# Mutations of a nanobody against an ALI family metallo-beta-lactamase

The target was an ALI family subclass B1 metallo-beta-lactamase from Vibrionaceae.

Target sequence: MKFMFKLTLALLSSVIGFNAAAEPVVKPLQFEEITNNVFLVKSYREFKNLQSPKKPILVDANSLVYVDGKDAYLIDTPWNASNMPQLMTWIENRGLTLKKTVFSHFHEDQTGGLEYLQEHHFETYASALTNKFLKGDNKKATNHQFSGDNFVLLENKIEVFYPGGGHTKDNAVVWLPKEKVLLGGCLMRANEVNTIGWTGDADMKAWAGSAQKVLTKYPQANFVVPGHGNVGEGTSIISHTVDITGKI

Starting nanobody, numbered sequentially along the chain: QVQLVESGGGLVQAGGSLRLSCAASGFTISGYDAWWYRQAPGKEREWVAAINYDGSRTWYADSVKGRFTISRDNAKNTVYLQMNSLKPEDTAVYYCNVQYYIADVTIYDYWGQGTQVTVSA

Computed backbone of the complex, before any changes:
Amino acid sequence: MKFMFKLTLALLSSVIGFNAAAEPVVKPLQFEEITNNVFLVKSYREFKNLQSPKKPILVDANSLVYVDGKDAYLIDTPWNASNMPQLMTWIENRGLTLKKTVFSHFHEDQTGGLEYLQEHHFETYASALTNKFLKGDNKKATNHQFSGDNFVLLENKIEVFYPGGGHTKDNAVVWLPKEKVLLGGCLMRANEVNTIGWTGDADMKAWAGSAQKVLTKYPQANFVVPGHGNVGEGTSIISHTVDITGKI
Amino acid sequence: QVQLVESGGGLVQAGGSLRLSCAASGFTISGYDAWWYRQAPGKEREWVAAINYDGSRTWYADSVKGRFTISRDNAKNTVYLQMNSLKPEDTAVYYCNVQYYIADVTIYDYWGQGTQVTVSA
């Protein structure tokens, strides 16, 4: 659009008012194969460092691409909508077609790509509770919805489990039974992290119990992907999460 | 230098009231969520109340709900805990905590030194 080049419209106060003003430079996605058919997608967002303004803070967020033959499935999305074209190009360059996207909870660090997917008419899935919270944030609900503790997104290949509240009241985990990979999302705290993070939307009383249900249900996990930070081997991230949330 | 200083503690009879203050220096708390914790002798530290960065949301432990009120004045760089209908079991050292989050990642986590509250029967 030619009018992206209207420098006279780039007033400091006007930029904030439109939300469509020039976006900051966004760090490219990083991709890593965790195991066969499962790719970690790291997105990044840069934040102001209140103590050292010249040293901005870079924060990661994790999502997954699952590959089944020529089909691709997203489990969560990049934090930034502006990274969605790069993700789609990566999928297309591998000869894959995106079939379904499922969200583990409503926060933007996992749902940042939702609007892009809706505008491009992709199939999006979330729980009724996640969609309630999306609507509470003035976001459109996913075009498919599920309820209850268990949902099968792809028979024998992708299942969703709701263990109870934790990081948020709606947080779910996603299990890949053939690959033995668990997307724990923000319910799960990386092994290197000793804080539980933001608790404004959290269910502080339920979190440890919810994490314990995940440990009991998926003791065979070979890899657990937290919402932020490093992938853990075995169930170590789940046990770690039970421990640190049990001390609240 | 970053510092949080609690004040307003002391000795009070059961049924009385106290107002705790938590004053920040060396940084501005308006971007931070704030928490009150307490620790009684021989017990683990427990959460009491929380308030988000702009004061629009507050949370309370069941043991204090209806009796305690957390508030903040960002212009004065201060967080408050109004404690009413005090009970002997409220006796503890009260700690102020502020945290700056990005999503669910804690970036800064500051604690005060604590202020003693003693509630006599």

All structures were computer models, and all effects on binding were predicted from their interfaces rather than measured.

## Round 1. Aspartate 104 to glutamine

The binder's Asp104, in CDR3, formed a salt bridge with the target's Arg189, hydrogen-bonded to Arg189 and His228, and lay against His167 and Cys186, near the like charge of target Asp109. With glutamine here, engagement with the target was predicted to be impaired, and the mutation was dropped. The variant could not be placed reliably. Glutamine is uncharged and longer than aspartate, and its extra length may have been hard to accommodate.

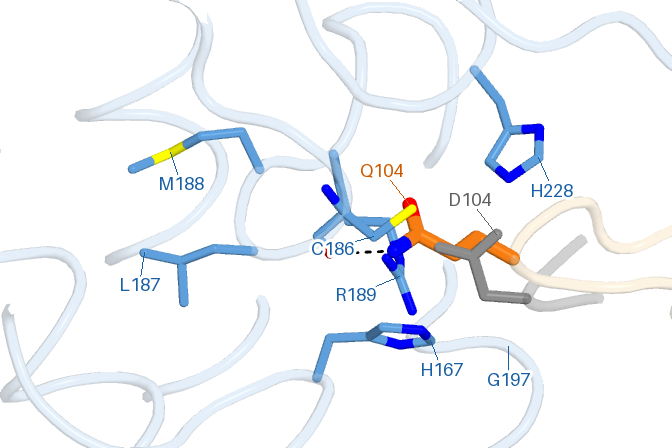
Aspartate 104 to glutamine near target His167, Cys186, Arg189 and His228, with the old side chain in gray, the new one in orange and target residues in blue. Throughout, dashed lines are the polar contacts of just the one model drawn; a bond that most other predictions lack is treated as absent in the text.

## Round 2. Aspartate 104 to leucine

The same binder aspartate, paired with target Arg189 and His228, was changed to leucine. In the calculations, this appeared to compromise binding, and Asp104 was retained. No dependable binding arrangement emerged. A bulkier side chain unable to form hydrogen bonds was probably ill suited to such polar surroundings.

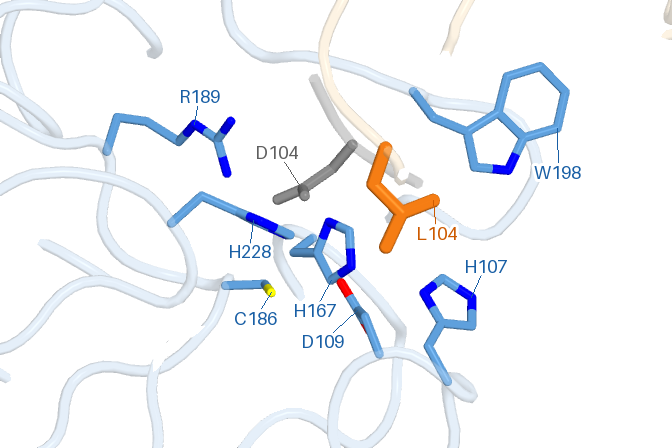
Aspartate 104 to leucine, overlaid on the earlier design's pose, with target His167, Cys186, Arg189 and His228.

## Round 3. Tyrosine 100 to phenylalanine and alanine 103 to aspartate

In the binder's CDR3, Tyr100 rested against target Leu50, and Ala103 against target Trp79. The paired mutations were classed as reducing predicted affinity, and neither was kept. The variant's placement was too uncertain to assign contacts. Aspartate may have brought an unwelcome charge near the target's Glu108 and Asp109, but its effect could not be separated from the loss of the tyrosine hydroxyl.

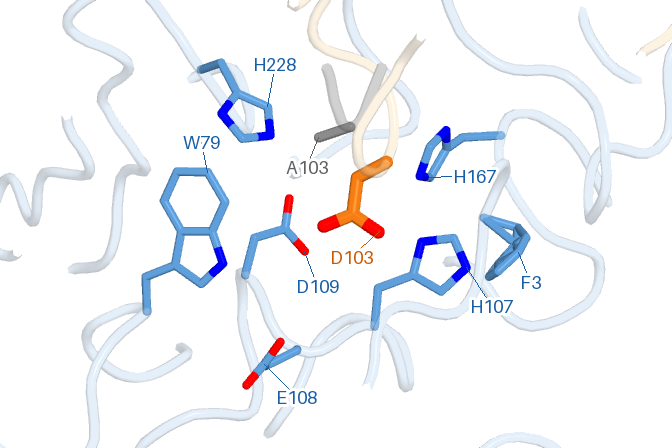
Alanine 103 to aspartate, with target Trp79, His107, Glu108 and Asp109.

## Round 4. Tyrosine 100 to tryptophan

The binder's Tyr100, which lay against target Leu50, was enlarged to tryptophan. Set against the running best, the variant's predicted affinity came out about even, so tyrosine stayed. Trp100 leaned on target Ile57 instead. Elsewhere, binder Asp33 lost contact with target Trp198, and binder Asp104 lost its backbone hydrogen bond to Arg189. The larger ring seemed to trade one hydrophobic partner for another without net benefit.

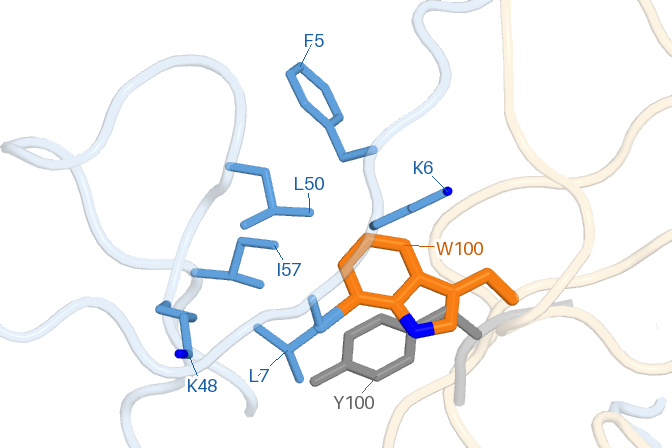
Tyrosine 100 to tryptophan, with target Lys48, Leu50 and Ile57.

## Round 5. Asparagine 52 to tryptophan

The binder's Asn52, in CDR2, only grazed target Trp198. The tryptophan variant showed reduced binding in the prediction and was discarded. Modelling did not settle on a trustworthy complex. The rigid indole may have been too large for the space beside the target's Trp198–Asp201 loop segment.

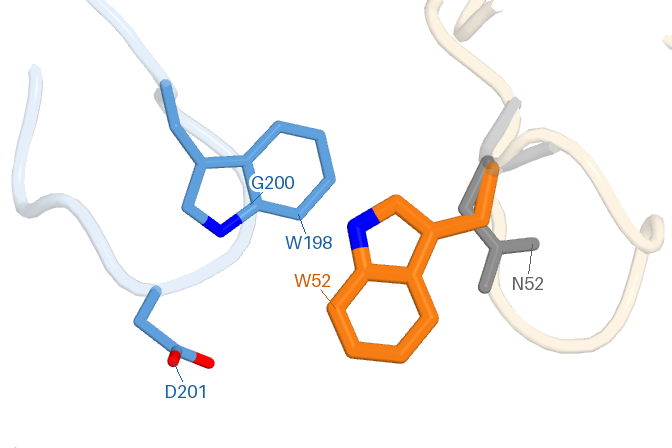
Asparagine 52 to tryptophan, overlaid on the earlier design's pose, with target Trp198, Gly200 and Asp201.

## Round 6. Tyrosine 101 to asparagine

The binder's Tyr101, in CDR3, lay over target Gly197 and Trp198. With asparagine in its place, engagement was predicted to be enhanced, and this variant became the running best.

Asn101 kept those contacts and added a hydrogen bond to the Gly197 backbone. Binder Ala103 formed a backbone-to-backbone hydrogen bond with Trp198, binder Tyr32 hydrogen-bonded to Gln51, and binder Trp59 reached Thr199. Contacts of binder Asp33, Ala103 and Asp104 with target Trp198, Trp79 and His167, respectively, were lost. The compact amide probably let CDR3 pair more closely with the target loop's exposed backbone.

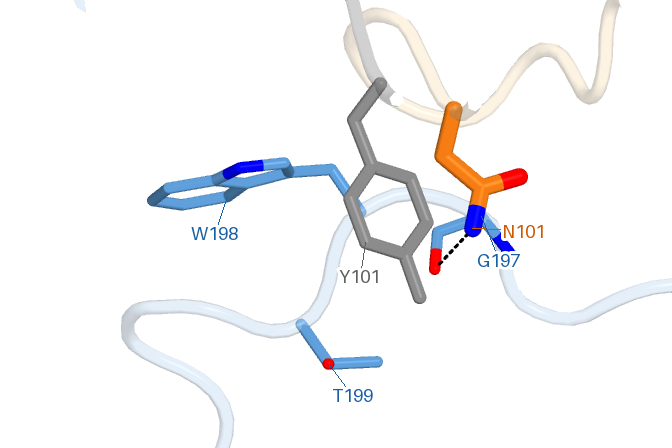
Tyrosine 101 to asparagine, with target Gly197, Trp198 and Thr199.

## Round 7. Asparagine 52 to leucine

In the running best, the binder's Asn52 made only glancing contact with target Thr199. According to the models, leucine appeared to boost binding, and it was carried forward. Leu52 settled against target Gly200, while binder Asp104 gained a hydrogen bond to His167 and binder Ala103 lost contact with His228. Glycine leaves the backbone accessible, and a medium-sized nonpolar side chain plausibly covered it without the crowding suspected for tryptophan.

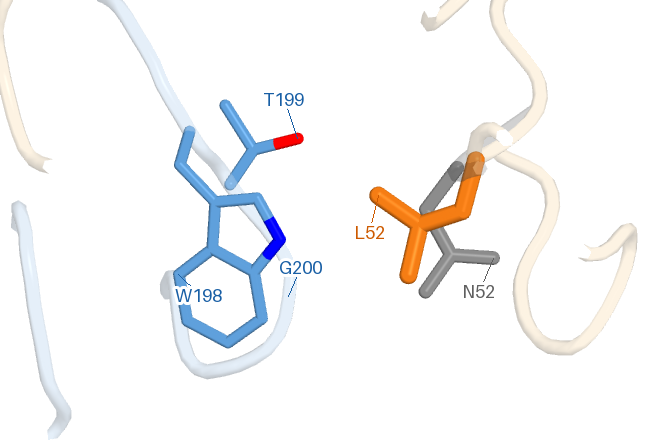
Asparagine 52 to leucine, with target Trp198, Thr199 and Gly200.

## Round 8. Aspartate 104 to histidine

The binder's Asp104 now hydrogen-bonded to target His167, contacted Cys186 and His228, and retained its salt bridge with Arg189. The histidine mutation was classed as affinity-reducing in the prediction and was not adopted. His104 touched the same residues and hydrogen-bonded to Arg189, but the salt bridge disappeared and the binder repositioned. As with glutamine and leucine, the replacement may have been too bulky for this site.

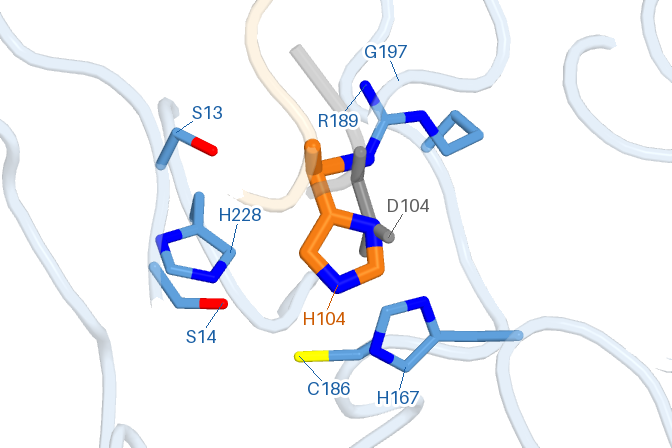
Aspartate 104 to histidine, with target His167, Cys186, Arg189 and His228.

## Round 9. Serine 30 to aspartate

The binder's Ser30, in CDR1, only brushed target Leu50. The computed affinity of the aspartate variant came out roughly level with the running best, which was left unchanged. Asp30 was equally peripheral, which probably explained its lack of effect. A salt bridge appeared between binder Arg57 and target Asp201, without evident benefit.

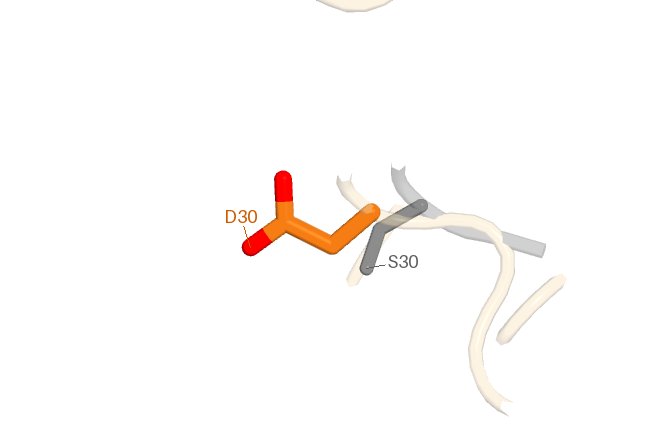
Serine 30 to aspartate, with no target residue near enough to be drawn.

## Round 10. Arginine 57 to lysine and aspartate 109 to asparagine

The binder's Arg57, in CDR2, lay against target Gly200 and hydrogen-bonded to the backbone at Gly200 and Ala202. The binder's own Asp109, in CDR3, scarcely reached target Thr195. The double variant showed improved predicted binding and became the running best.

Lys57 kept the Gly200 interactions but not the bond to Ala202, and Asn109 remained marginal. Binder Trp35 gained contact with Thr199, and binder Ala103 with His228. Binder Asp104 lost its hydrogen bond to His167 but no longer sat close to the target's Asp109. Reduced repulsion and better packing may have helped, although neither mutation could be credited alone.

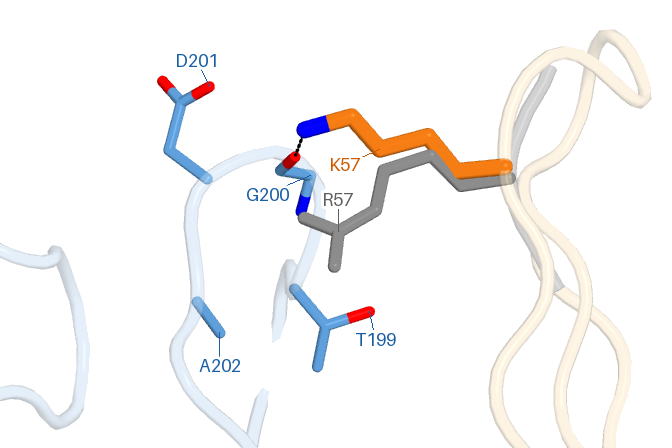
Arginine 57 to lysine, with target Thr199, Gly200, Asp201 and Ala202.

## Round 11. Tryptophan 59 to threonine

The binder's Trp59, in CDR2, spanned target Thr199, Gly200 and Met204. With threonine here, engagement was expected to be impaired, so tryptophan was retained. Thr59 made no persistent contact with the target. Its short side chain presumably could not reach the surface that the broad indole had covered.

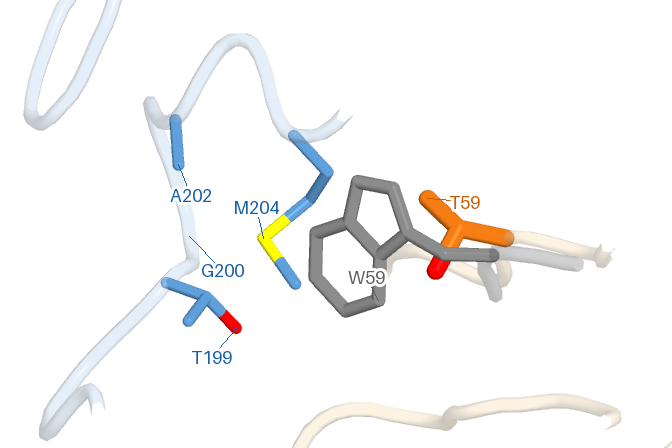
Tryptophan 59 to threonine, with target Thr199, Gly200, Ala202 and Met204.

## Round 12. Isoleucine 102 to tyrosine and alanine 103 to tyrosine

In the binder's CDR3, Ile102 sat against target Phe47, Ile57 and Val59, while Ala103 touched His228 and paired with the Trp198 backbone. In the calculations, the double mutation appeared to be neutral, and it was not carried forward.

The binder adopted a different position. Tyr102 hydrogen-bonded to target Arg45 and contacted Phe47 and Trp79. Tyr103 kept the backbone pairing, hydrogen-bonded to target Glu108 and met Trp79 and Asp109. Binder Glu44 gained a salt bridge with Lys247, and binder Gln99 reached Thr195. However, binder Tyr32 left Leu50 and Gln51, binder Trp59 left Gly200, and binder Asp104 again approached target Asp109. These gains and losses seemed to cancel.

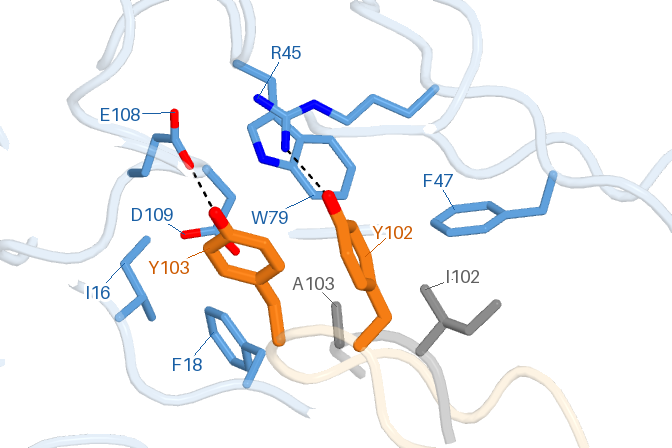
Isoleucine 102 to tyrosine and alanine 103 to tyrosine, with target Arg45, Phe47, Trp79, Glu108 and Asp109.

## Round 13. Tyrosine 100 to glycine

The binder's Tyr100 rested against target Leu50 and hydrogen-bonded to the Lys48 backbone. The glycine mutation was predicted to be strongly affinity-reducing and was rejected. The binder moved, leaving Gly100 only grazing target Phe18. Binder Tyr32 lost Leu50 and binder Ala103 lost His228, and new CDR3 contacts with target Phe18, Trp79 and His167 did not compensate. Because tryptophan had been tolerated, the likely causes were lost aromatic packing and a more flexible loop.

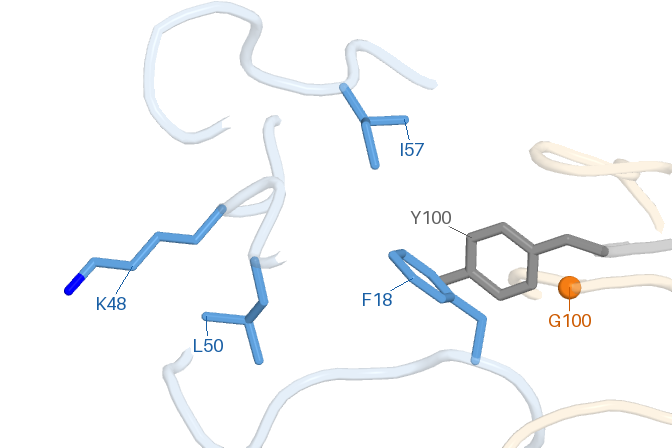
Tyrosine 100 to glycine, with target Phe18, Lys48, Leu50 and Ile57.

## Round 14. Aspartate 104 to serine

The binder's Asp104 contacted target Cys186 and His228 and formed its salt bridge with Arg189. The serine variant showed essentially unchanged predicted binding, and the running best stood. Ser104 hydrogen-bonded to Arg189 and kept contact with His228 but not Cys186, while binder Gln99 reached Thr195. The salt bridge was thus dispensable in this background. Together with the glutamine, leucine and histidine results, this suggested that a small polar side chain mattered more than charge.

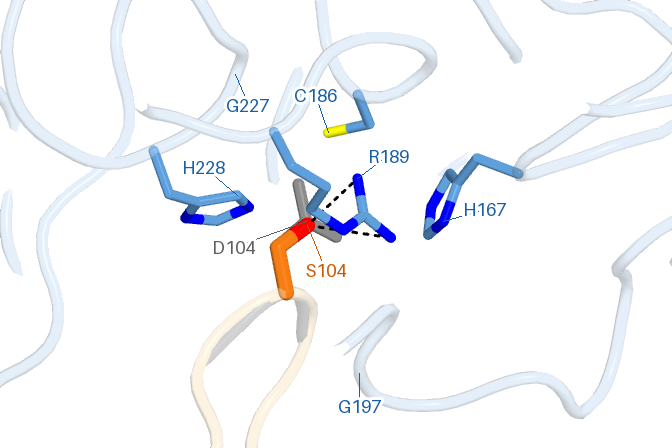
Aspartate 104 to serine, with target His167, Cys186, Arg189 and His228.

## The overall best design

The best design came from round 10 and carried asparagine 52 to leucine, arginine 57 to lysine, tyrosine 101 to asparagine and aspartate 109 to asparagine. It was predicted to bind far better than the starting nanobody, and its interface was modelled with confidence.

Final sequence: QVQLVESGGGLVQAGGSLRLSCAASGFTISGYDAWWYRQAPGKEREWVAAILYDGSKTWYADSVKGRFTISRDNAKNTVYLQMNSLKPEDTAVYYCNVQYNIADVTIYNYWGQGTQVTVSA

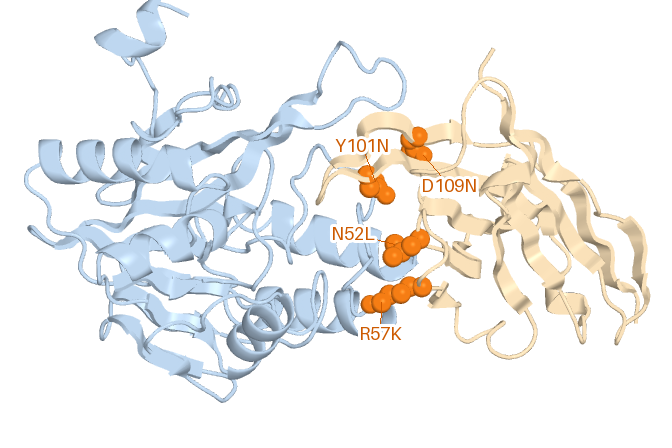
The final complex, with the target in pale blue, the binder in pale orange and side chains differing from the start as orange spheres.

## What the predictions favored

Along the target's Gly197–Met204 segment, the predictions favored backbone hydrogen bonds and close packing. These came from a compact amide at binder position 101, the main chain at 103, a medium-sized nonpolar residue at 52 and a broad aromatic at 59. Lys57 also bonded to this backbone, but was favored only in combination with binder Asn109.

Near target Leu50, the models preferred a large aromatic at binder position 100. Binder Ile102 covered the hydrophobic patch of Phe47, Ile57 and Val59, while binder Tyr32, Tyr108 and Tyr110, never mutated, hydrogen-bonded to Asn49 or Gln51. Beside target Arg189 and His228, binder position 104 was best served by a small polar residue, either aspartate or serine.

The predictions argued against glutamine, leucine or histidine at binder position 104, tryptophan at 52, threonine at 59, glycine at 100, and the combination of Phe100 with Asp103.